Minibinder variants against a phage-related tail protein

The target is a phage-related tail protein from Alphaproteobacteria, or possibly one domain of it.

Target sequence: MTEAIAEIRTVALDAPIQRGEQTIESIQIRKPKSGELRGLALVELGQLKVDALTKLLPRVTMPMLTPAEVSNMDPADLLACGAEIGSFLLQRAQRTDALDR

Starting binder, 72 residues: SELEEVKRQFIAAAREFAAPQREYLARIFKAGGGELERLLREFFEMMERKAKVDARFTRRIAELEEELRRAQ

Predicted complex (target, then binder):
Amino acid sequence: MTEAIAEIRTVALDAPIQRGEQTIESIQIRKPKSGELRGLALVELGQLKVDALTKLLPRVTMPMLTPAEVSNMDPADLLACGAEIGSFLLQRAQRTDALDR
Amino acid sequence: SELEEVKRQFIAAAREFAAPQREYLARIFKAGGGELERLLREFFEMMERKAKVDARFTRRIAELEEELRRAQ
Repeated sequence: MTEAIAEIRTVALDAPIQRGEQTIESIQIRKPKSGELRGLALVELGQLKVDALTKLLPRVTMPMLTPAEVSNMDPADLLACGAEIGSFLLQRAQRTDALDR
Repeated sequence: SELEEVKRQFIAAAREFAAPQREYLARIFKAGGGELERLLREFFEMMERKAKVDARFTRRIAELEEELRRAQ
């Protein structure tokens, strides 16, 4: 039930991802774990490191992307994915787990 | 089907946000001072609008999927 109404963001890819016989033209991104989301939001403004997103996106994308697919993603699409992840941090509803106010 | 059409509409809505989103990010990376503050505010407002659109689609899709499960 965690994601039935959970925030999901759709990113339409400018450069579709080829997966053998499949062509992925859009992806959905779910809310990441708080530690990973927080680190990514900060890096996004100063660094747009593929290594960080390569680690995170496979865990939060539907369909689930491989690290290789993320590494070969069009830079504009990768930036859009990063922006969606960052927006989870910037909305107050994105205060992850609300464990420590 | 209605479910498939709503899924296509979700992707189309995301496509409409894509160019403005990328444009704001590019400008934010170059900006300073008051221009940066204004751009960040506008970007946050756009991202909030997108989040609401995505939430509406996500809810509608969940409703249609549940309806299908119960009906068949």

The target's site combines a strand running through Arg9, Thr10 and Ala12, a loop bearing Asp14, and a helical face from Ala76 to Leu90. The binder meets it with two helices. All structures and binding outcomes here are computed predictions, with no affinity measurements behind them. Each design mutates the best binder so far.

1. A18Q replaces a first-helix alanine that has no steady target contact. The variant is predicted to gain affinity, and A18Q is carried forward. Gln18 packs against target Val11, Ala12 and Ala80 and hydrogen-bonds to the Ala12 backbone, while binder Phe44 adds contacts with target Ser87 and Gln94. Glutamine seems to supply both reach and a polar tip suited to the strand.

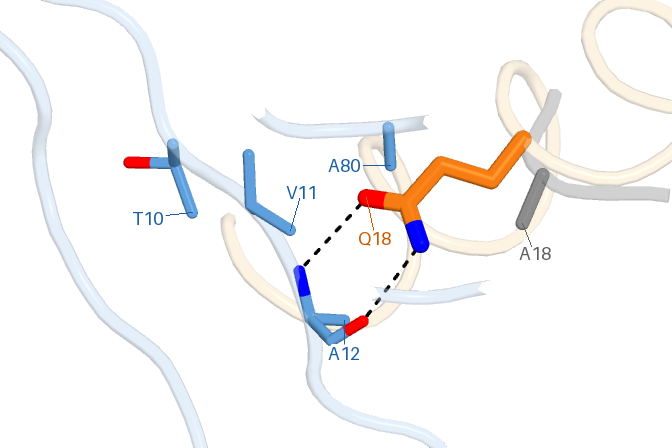
A18Q, with the old side chain gray, the new one orange, and target Thr10, Val11, Ala12 and Ala80 blue. Each close-up shows one of several predicted models, with close polar atoms joined by dashes; the text counts only contacts that most of the models share.

2. I11K changes a first-helix isoleucine resting against target Ser26. Compared with the best design so far, this binder shows a predicted loss of affinity. Lys11 forms a salt bridge with target Glu25, but the Ser26 contact goes, as does that of binder Phe44 with target Ser87. The charge pair probably does not repay the lost packing.

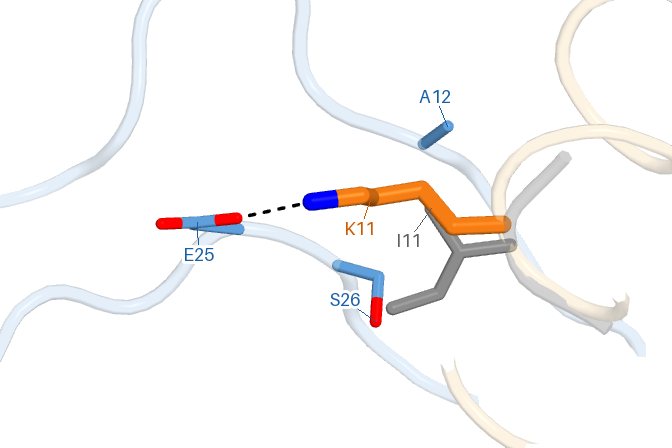
I11K near target Ala12, Glu25 and Ser26.

3. Q21R/R22M alters first-helix neighbours: Gln21 touches target Ala83, and Arg22 contacts target Ala76 and forms a salt bridge with Asp14. In the model, the pair renders the binder far less sticky. No reliable bound structure emerges. Losing the salt bridge may matter, but the two effects cannot be separated.

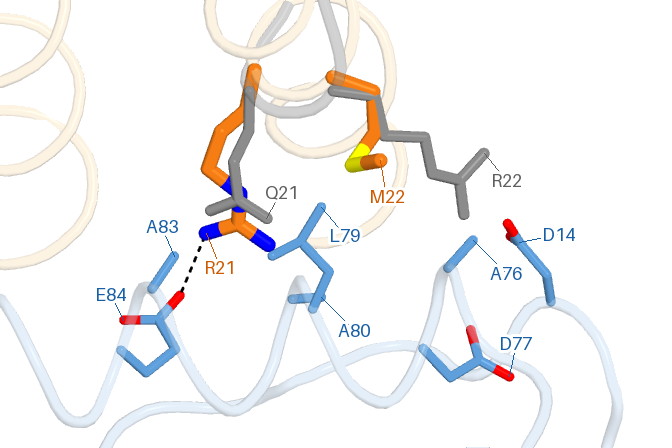
Q21R/R22M near target Asp14, Ala76, Asp77 and Ala83.

4. F44L/A55I changes the second helix, where Phe44 lies against target Ser87, Leu90 and Gln94, and Ala55 has no steady contact. Predicted binding is down. Leu44 keeps only Leu90, Ile55 finds no partner, and binder Asp54 loses its hydrogen bond to the target Thr10 backbone. Leucine may cover too little of the helical face, though A55I could contribute.

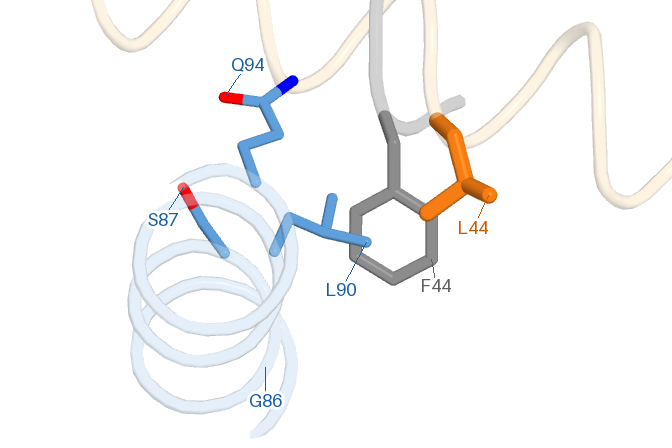
F44L near target Gly86, Ser87, Leu90 and Gln94.

5. R59K swaps a second-helix arginine that has no stable target contact. The variant keeps its predicted affinity, and the best design so far stands. Lys59 is equally unengaged, and presumably tolerated because it preserves both charge and helix.

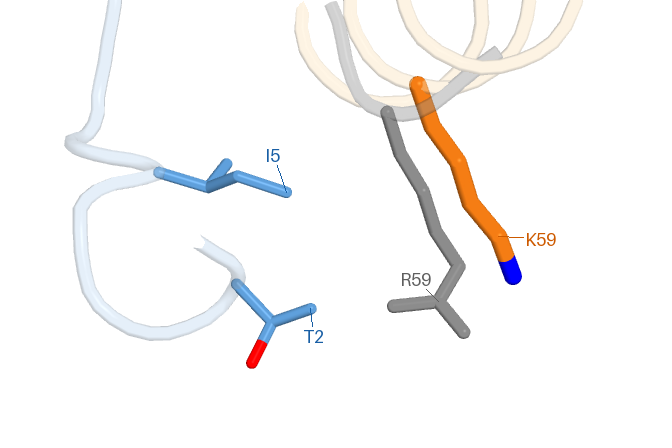
R59K near target Thr2 and Ile5.

6. D54P replaces a second-helix aspartate that hydrogen-bonds to the target Thr10 backbone, close to the like charge of target Glu84. Against the best design so far, computed affinity falls sharply. The binder cannot be placed with confidence. Proline removes the hydrogen-bonding side chain and probably distorts the helix, outweighing any relief from repulsion.

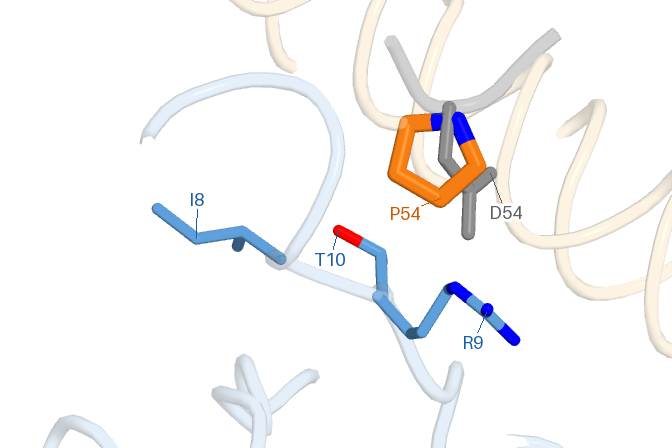
D54P laid onto the earlier design's pose, near target Ile8, Arg9 and Thr10.

7. R15M changes a first-helix arginine that leans on target Ala12. The mutation makes the modelled binder less sticky. Met15 still touches Ala12 and binder Thr58 gains target Ile8, but binder Phe44 loses target Ser87 and Gln94. The local contacts do not explain the loss.

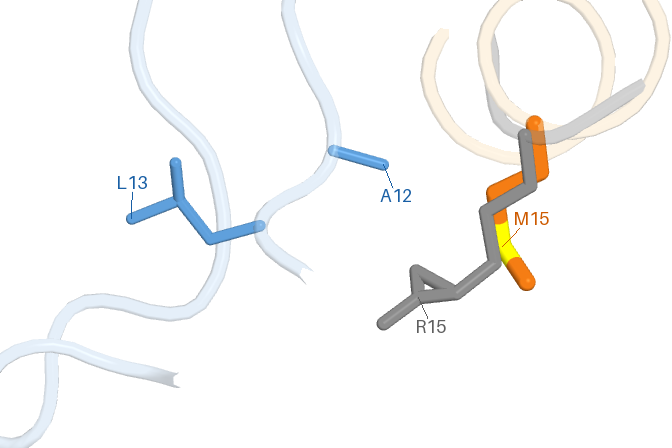
R15M near target Ala12 and Leu13.

8. Q18G removes the glutamine that contacts target Val11, Ala12 and Ala80 and bonds to the Ala12 backbone. Computed binding is down versus the best design so far. Gly18 holds none of these contacts and may also loosen the helix. New contacts from binder Arg22 to target Asp77 and binder Ala62 to target Ile5 apparently cannot compensate.

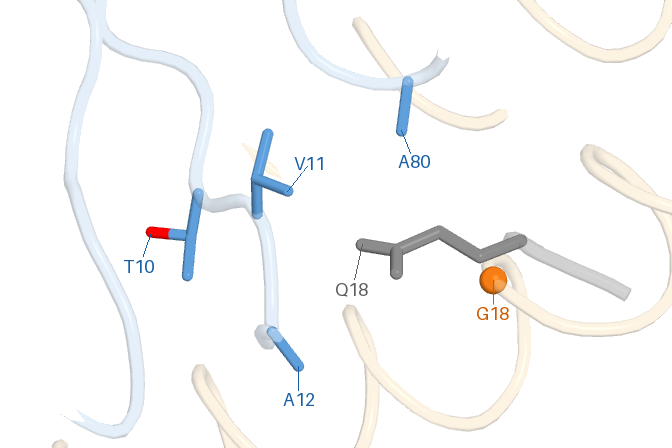
Q18G near target Thr10, Val11, Ala12 and Ala80.

9. M47W replaces a second-helix methionine nestled against target Ala83, Glu84 and Ser87. The variant is predicted to lose much of its affinity. Its bound arrangement is uncertain. A rigid indole probably fits poorly where a slender, flexible chain follows the target helix.

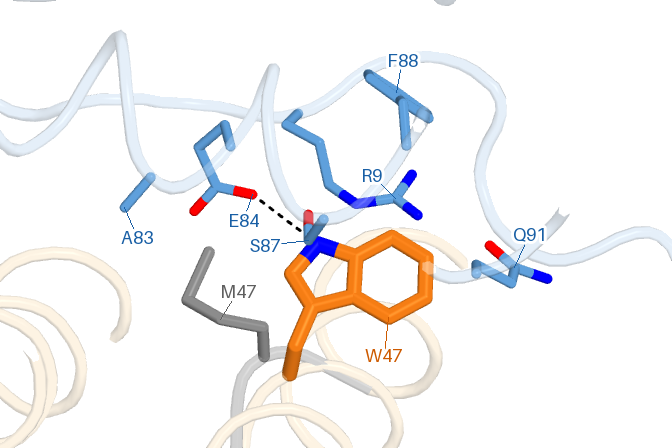
M47W near target Ala83, Glu84, Ser87 and Phe88.

10. R59P changes the second-helix arginine that lacks a steady partner. Relative to the best design so far, this binder shows lower predicted affinity. Pro59 makes no lasting contact either, and binder Ala14 loses target Thr10. Since lysine is tolerated here, disruption of the helix is the likely cause.

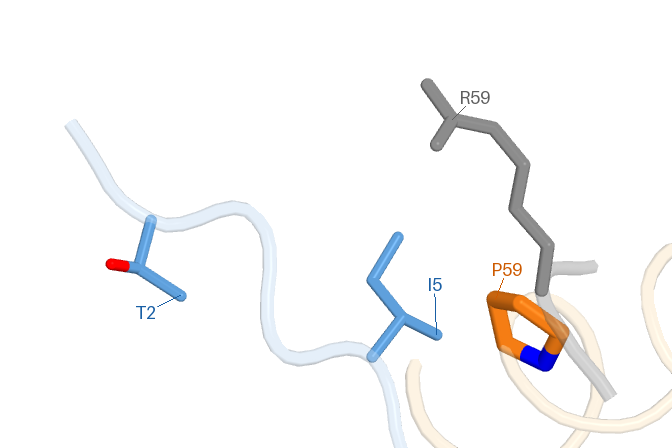
R59P near target Thr2 and Ile5.

11. Q18S shortens the glutamine that spans target Val11, Ala12 and Ala80. In the prediction, this leaves the binder less sticky. Ser18 hydrogen-bonds to target Asp14 instead, and binder Gln21 loses target Ala83. Like alanine and glycine, serine seems too short to bridge strand and helix.

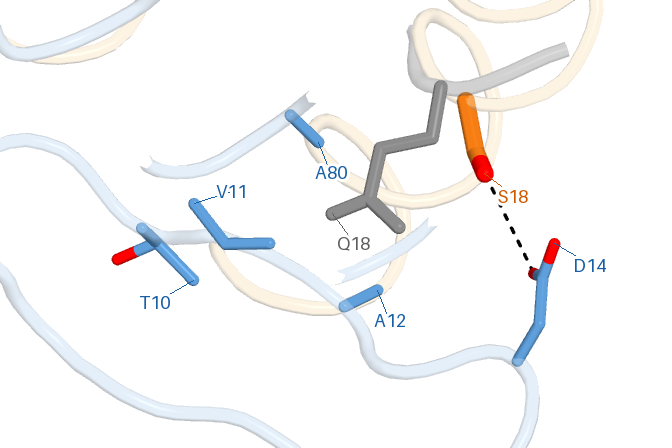
Q18S near target Val11, Ala12, Asp14 and Ala80.

12. M47L/A55L changes Met47, which touches target Ala83, Glu84 and Ser87, and the unengaged Ala55. Predicted binding is far down. No dependable complex is obtained. Branched leucine may not match methionine's shape, but A55L is also suspect, as both designs that enlarge binder Ala55 fare worse.

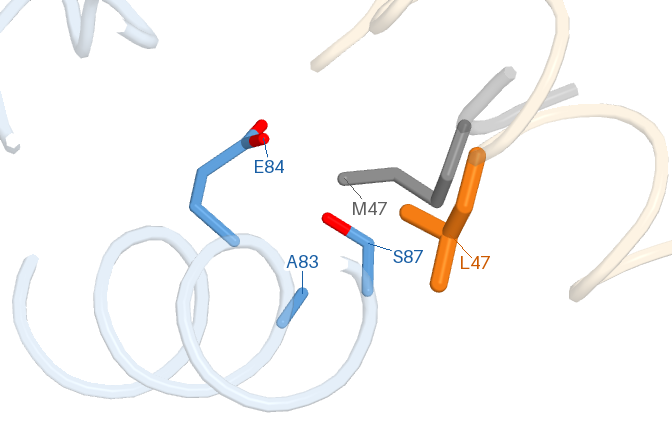
M47L near target Ala83, Glu84 and Ser87.

13. R15V/D54A alters both helices, where Arg15 contacts target Ala12 and Asp54 bonds to the target Thr10 backbone. The variant loses a great deal of computed affinity. Its contacts cannot be assigned reliably. Alanine cannot make the side-chain hydrogen bond and valine is a poorer helix former, so either could loosen the hold on the strand.

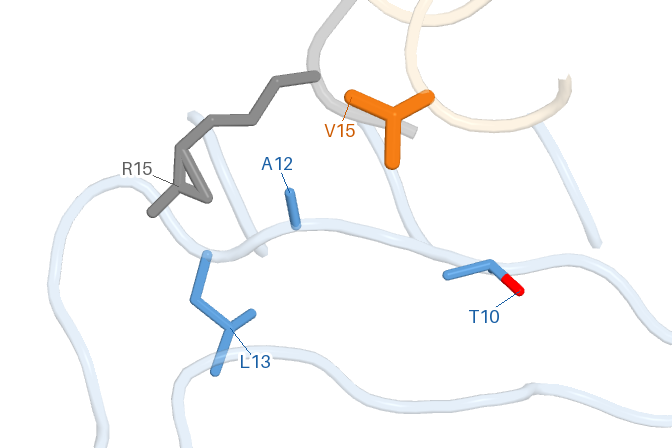
R15V near target Thr10, Ala12 and Leu13.

14. K50E reverses the charge of a second-helix lysine that bonds to the target Thr10 backbone and meets target Glu84 through packing and a salt bridge. Compared with the best design so far, the predicted loss of affinity is large. The model settles on no trustworthy pose. Glutamate probably repels Glu84, and it cannot donate lysine's hydrogen bond.

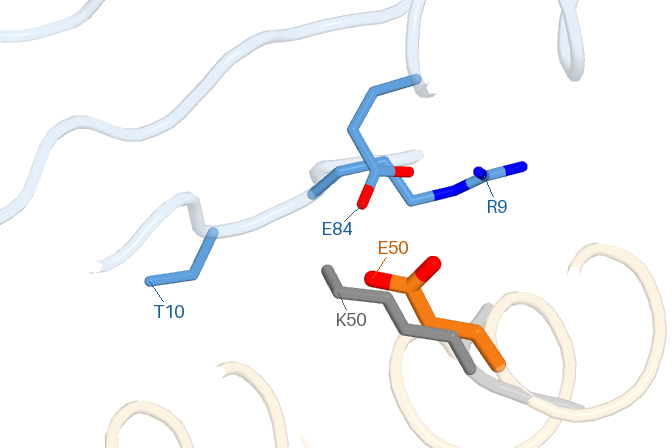
K50E near target Arg9, Thr10 and Glu84.

15. Q18E/Q21N changes Gln18, which contacts target Val11, Ala12 and Ala80, and Gln21, which touches target Ala83. Together they render the modelled binder much less sticky. Its placement is unresolved. Glutamate lacks the amide's hydrogen-bond donor and brings negative charge near target Asp14, though the shorter Asn21 may share the blame.

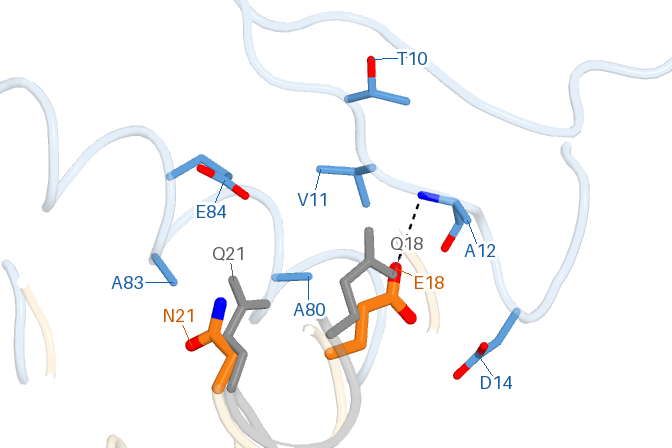
Q18E/Q21N near target Ala12, Asp14, Ala80 and Ala83.

16. R15Y/A51T replaces Arg15, against target Ala12, and second-helix Ala51, against target Arg9. Computed binding is steeply down. There is no reliable structure to inspect. An aromatic ring or a branched threonine could crowd the strand, but neither is tested alone.

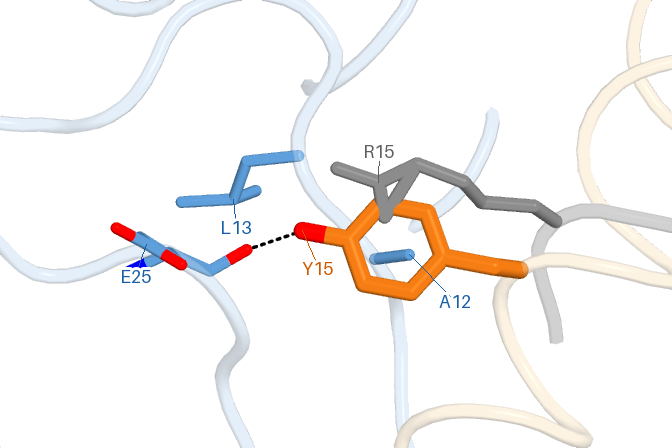
R15Y near target Ala12, Leu13 and Glu25.

17. F10Q replaces a first-helix phenylalanine lying on target Thr10. The variant gains predicted affinity, and F10Q is carried forward. Binder Gln10 keeps the packing and adds a hydrogen bond to that threonine. An amide probably suits this small polar residue better than a hydrophobic ring does.

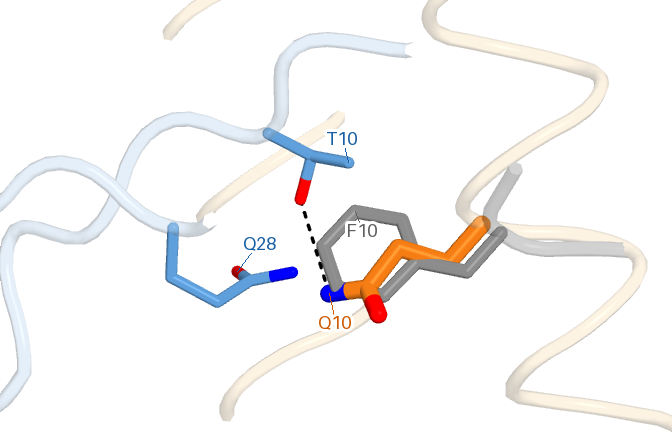
F10Q near target Thr10 and Gln28.

18. Q10A/K50N changes two binder residues that hydrogen-bond to target Thr10, with Lys50 also pairing with target Glu84. Beside the best design so far, this binder shows a large computed loss of affinity. No convincing binding mode remains. Alanine has no polar tip and asparagine is short and neutral, so both mutations may contribute.

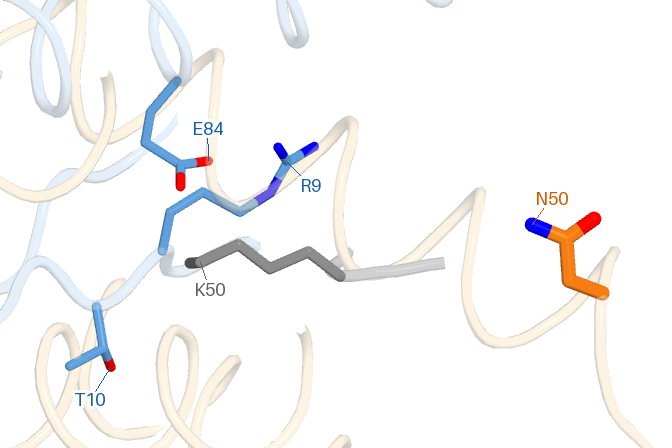
K50N laid onto the earlier design's pose, near target Arg9, Thr10 and Glu84.

19. F29S/T58L changes first-helix Phe29, which has no steady contact, and second-helix Thr58, which only grazes target Ile8. The pair is predicted to make the binder stickier, and both mutations are kept. Leu58 packs against target Ile5 and Ile8, while Ser29 stays unengaged. Binder Asp54 gains packing with target Thr10, and binder Lys50 loses packing with target Glu84 but retains the salt bridge. The new hydrophobic contact is a plausible cause, although neither mutation is isolated.

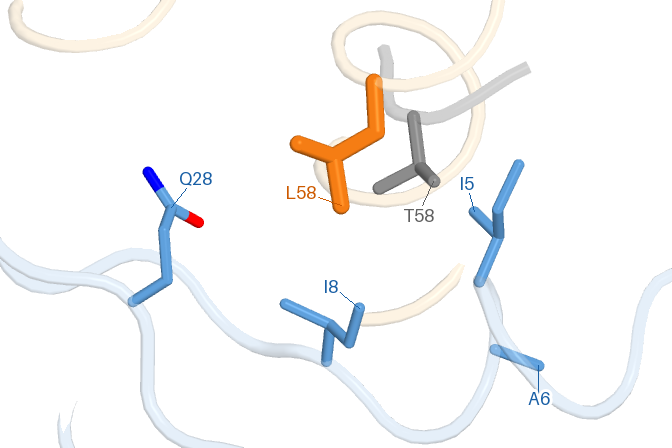
T58L near target Ile5, Ala6, Ile8 and Gln28.

The best design overall is design 19, carrying F10Q/A18Q/F29S/T58L. It is predicted to bind far better than the start, with a confidently modelled interface.

Final sequence: SELEEVKRQQIAAAREFQAPQREYLARISKAGGGELERLLREFFEMMERKAKVDARFLRRIAELEEELRRAQ

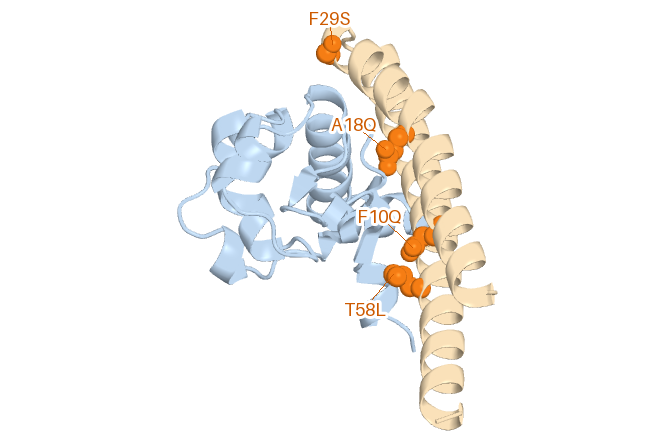
The final complex, with the target pale blue, the binder pale orange and the side chains that differ from the start as orange spheres.

The predictions favor a binder that meets the target strand with polar side chains. Binder Gln10 hydrogen-bonds to target Thr10, and binder Lys50 and Asp54 bond to that threonine's backbone. Binder position 18 favors glutamine, which reaches the target Ala12 backbone while touching both strand and helix. Positive charges at binder positions 22 and 50 pair with target Asp14 and Glu84, and arginine is the preferred residue among those tried at binder position 15.

Around these bonds, the predictions favor closely fitted hydrophobic groups: binder Ile11 on target Ser26, binder Leu25, Phe44 and flexible Met47 along the target's helical face, and probably binder Leu58 against target Ile5 and Ile8. On the binder, they disfavor short side chains at 18, negative charge at 50, tryptophan at 47, trading the packing at 11 for a salt bridge, and proline in the second helix, even at a position with no steady target contact.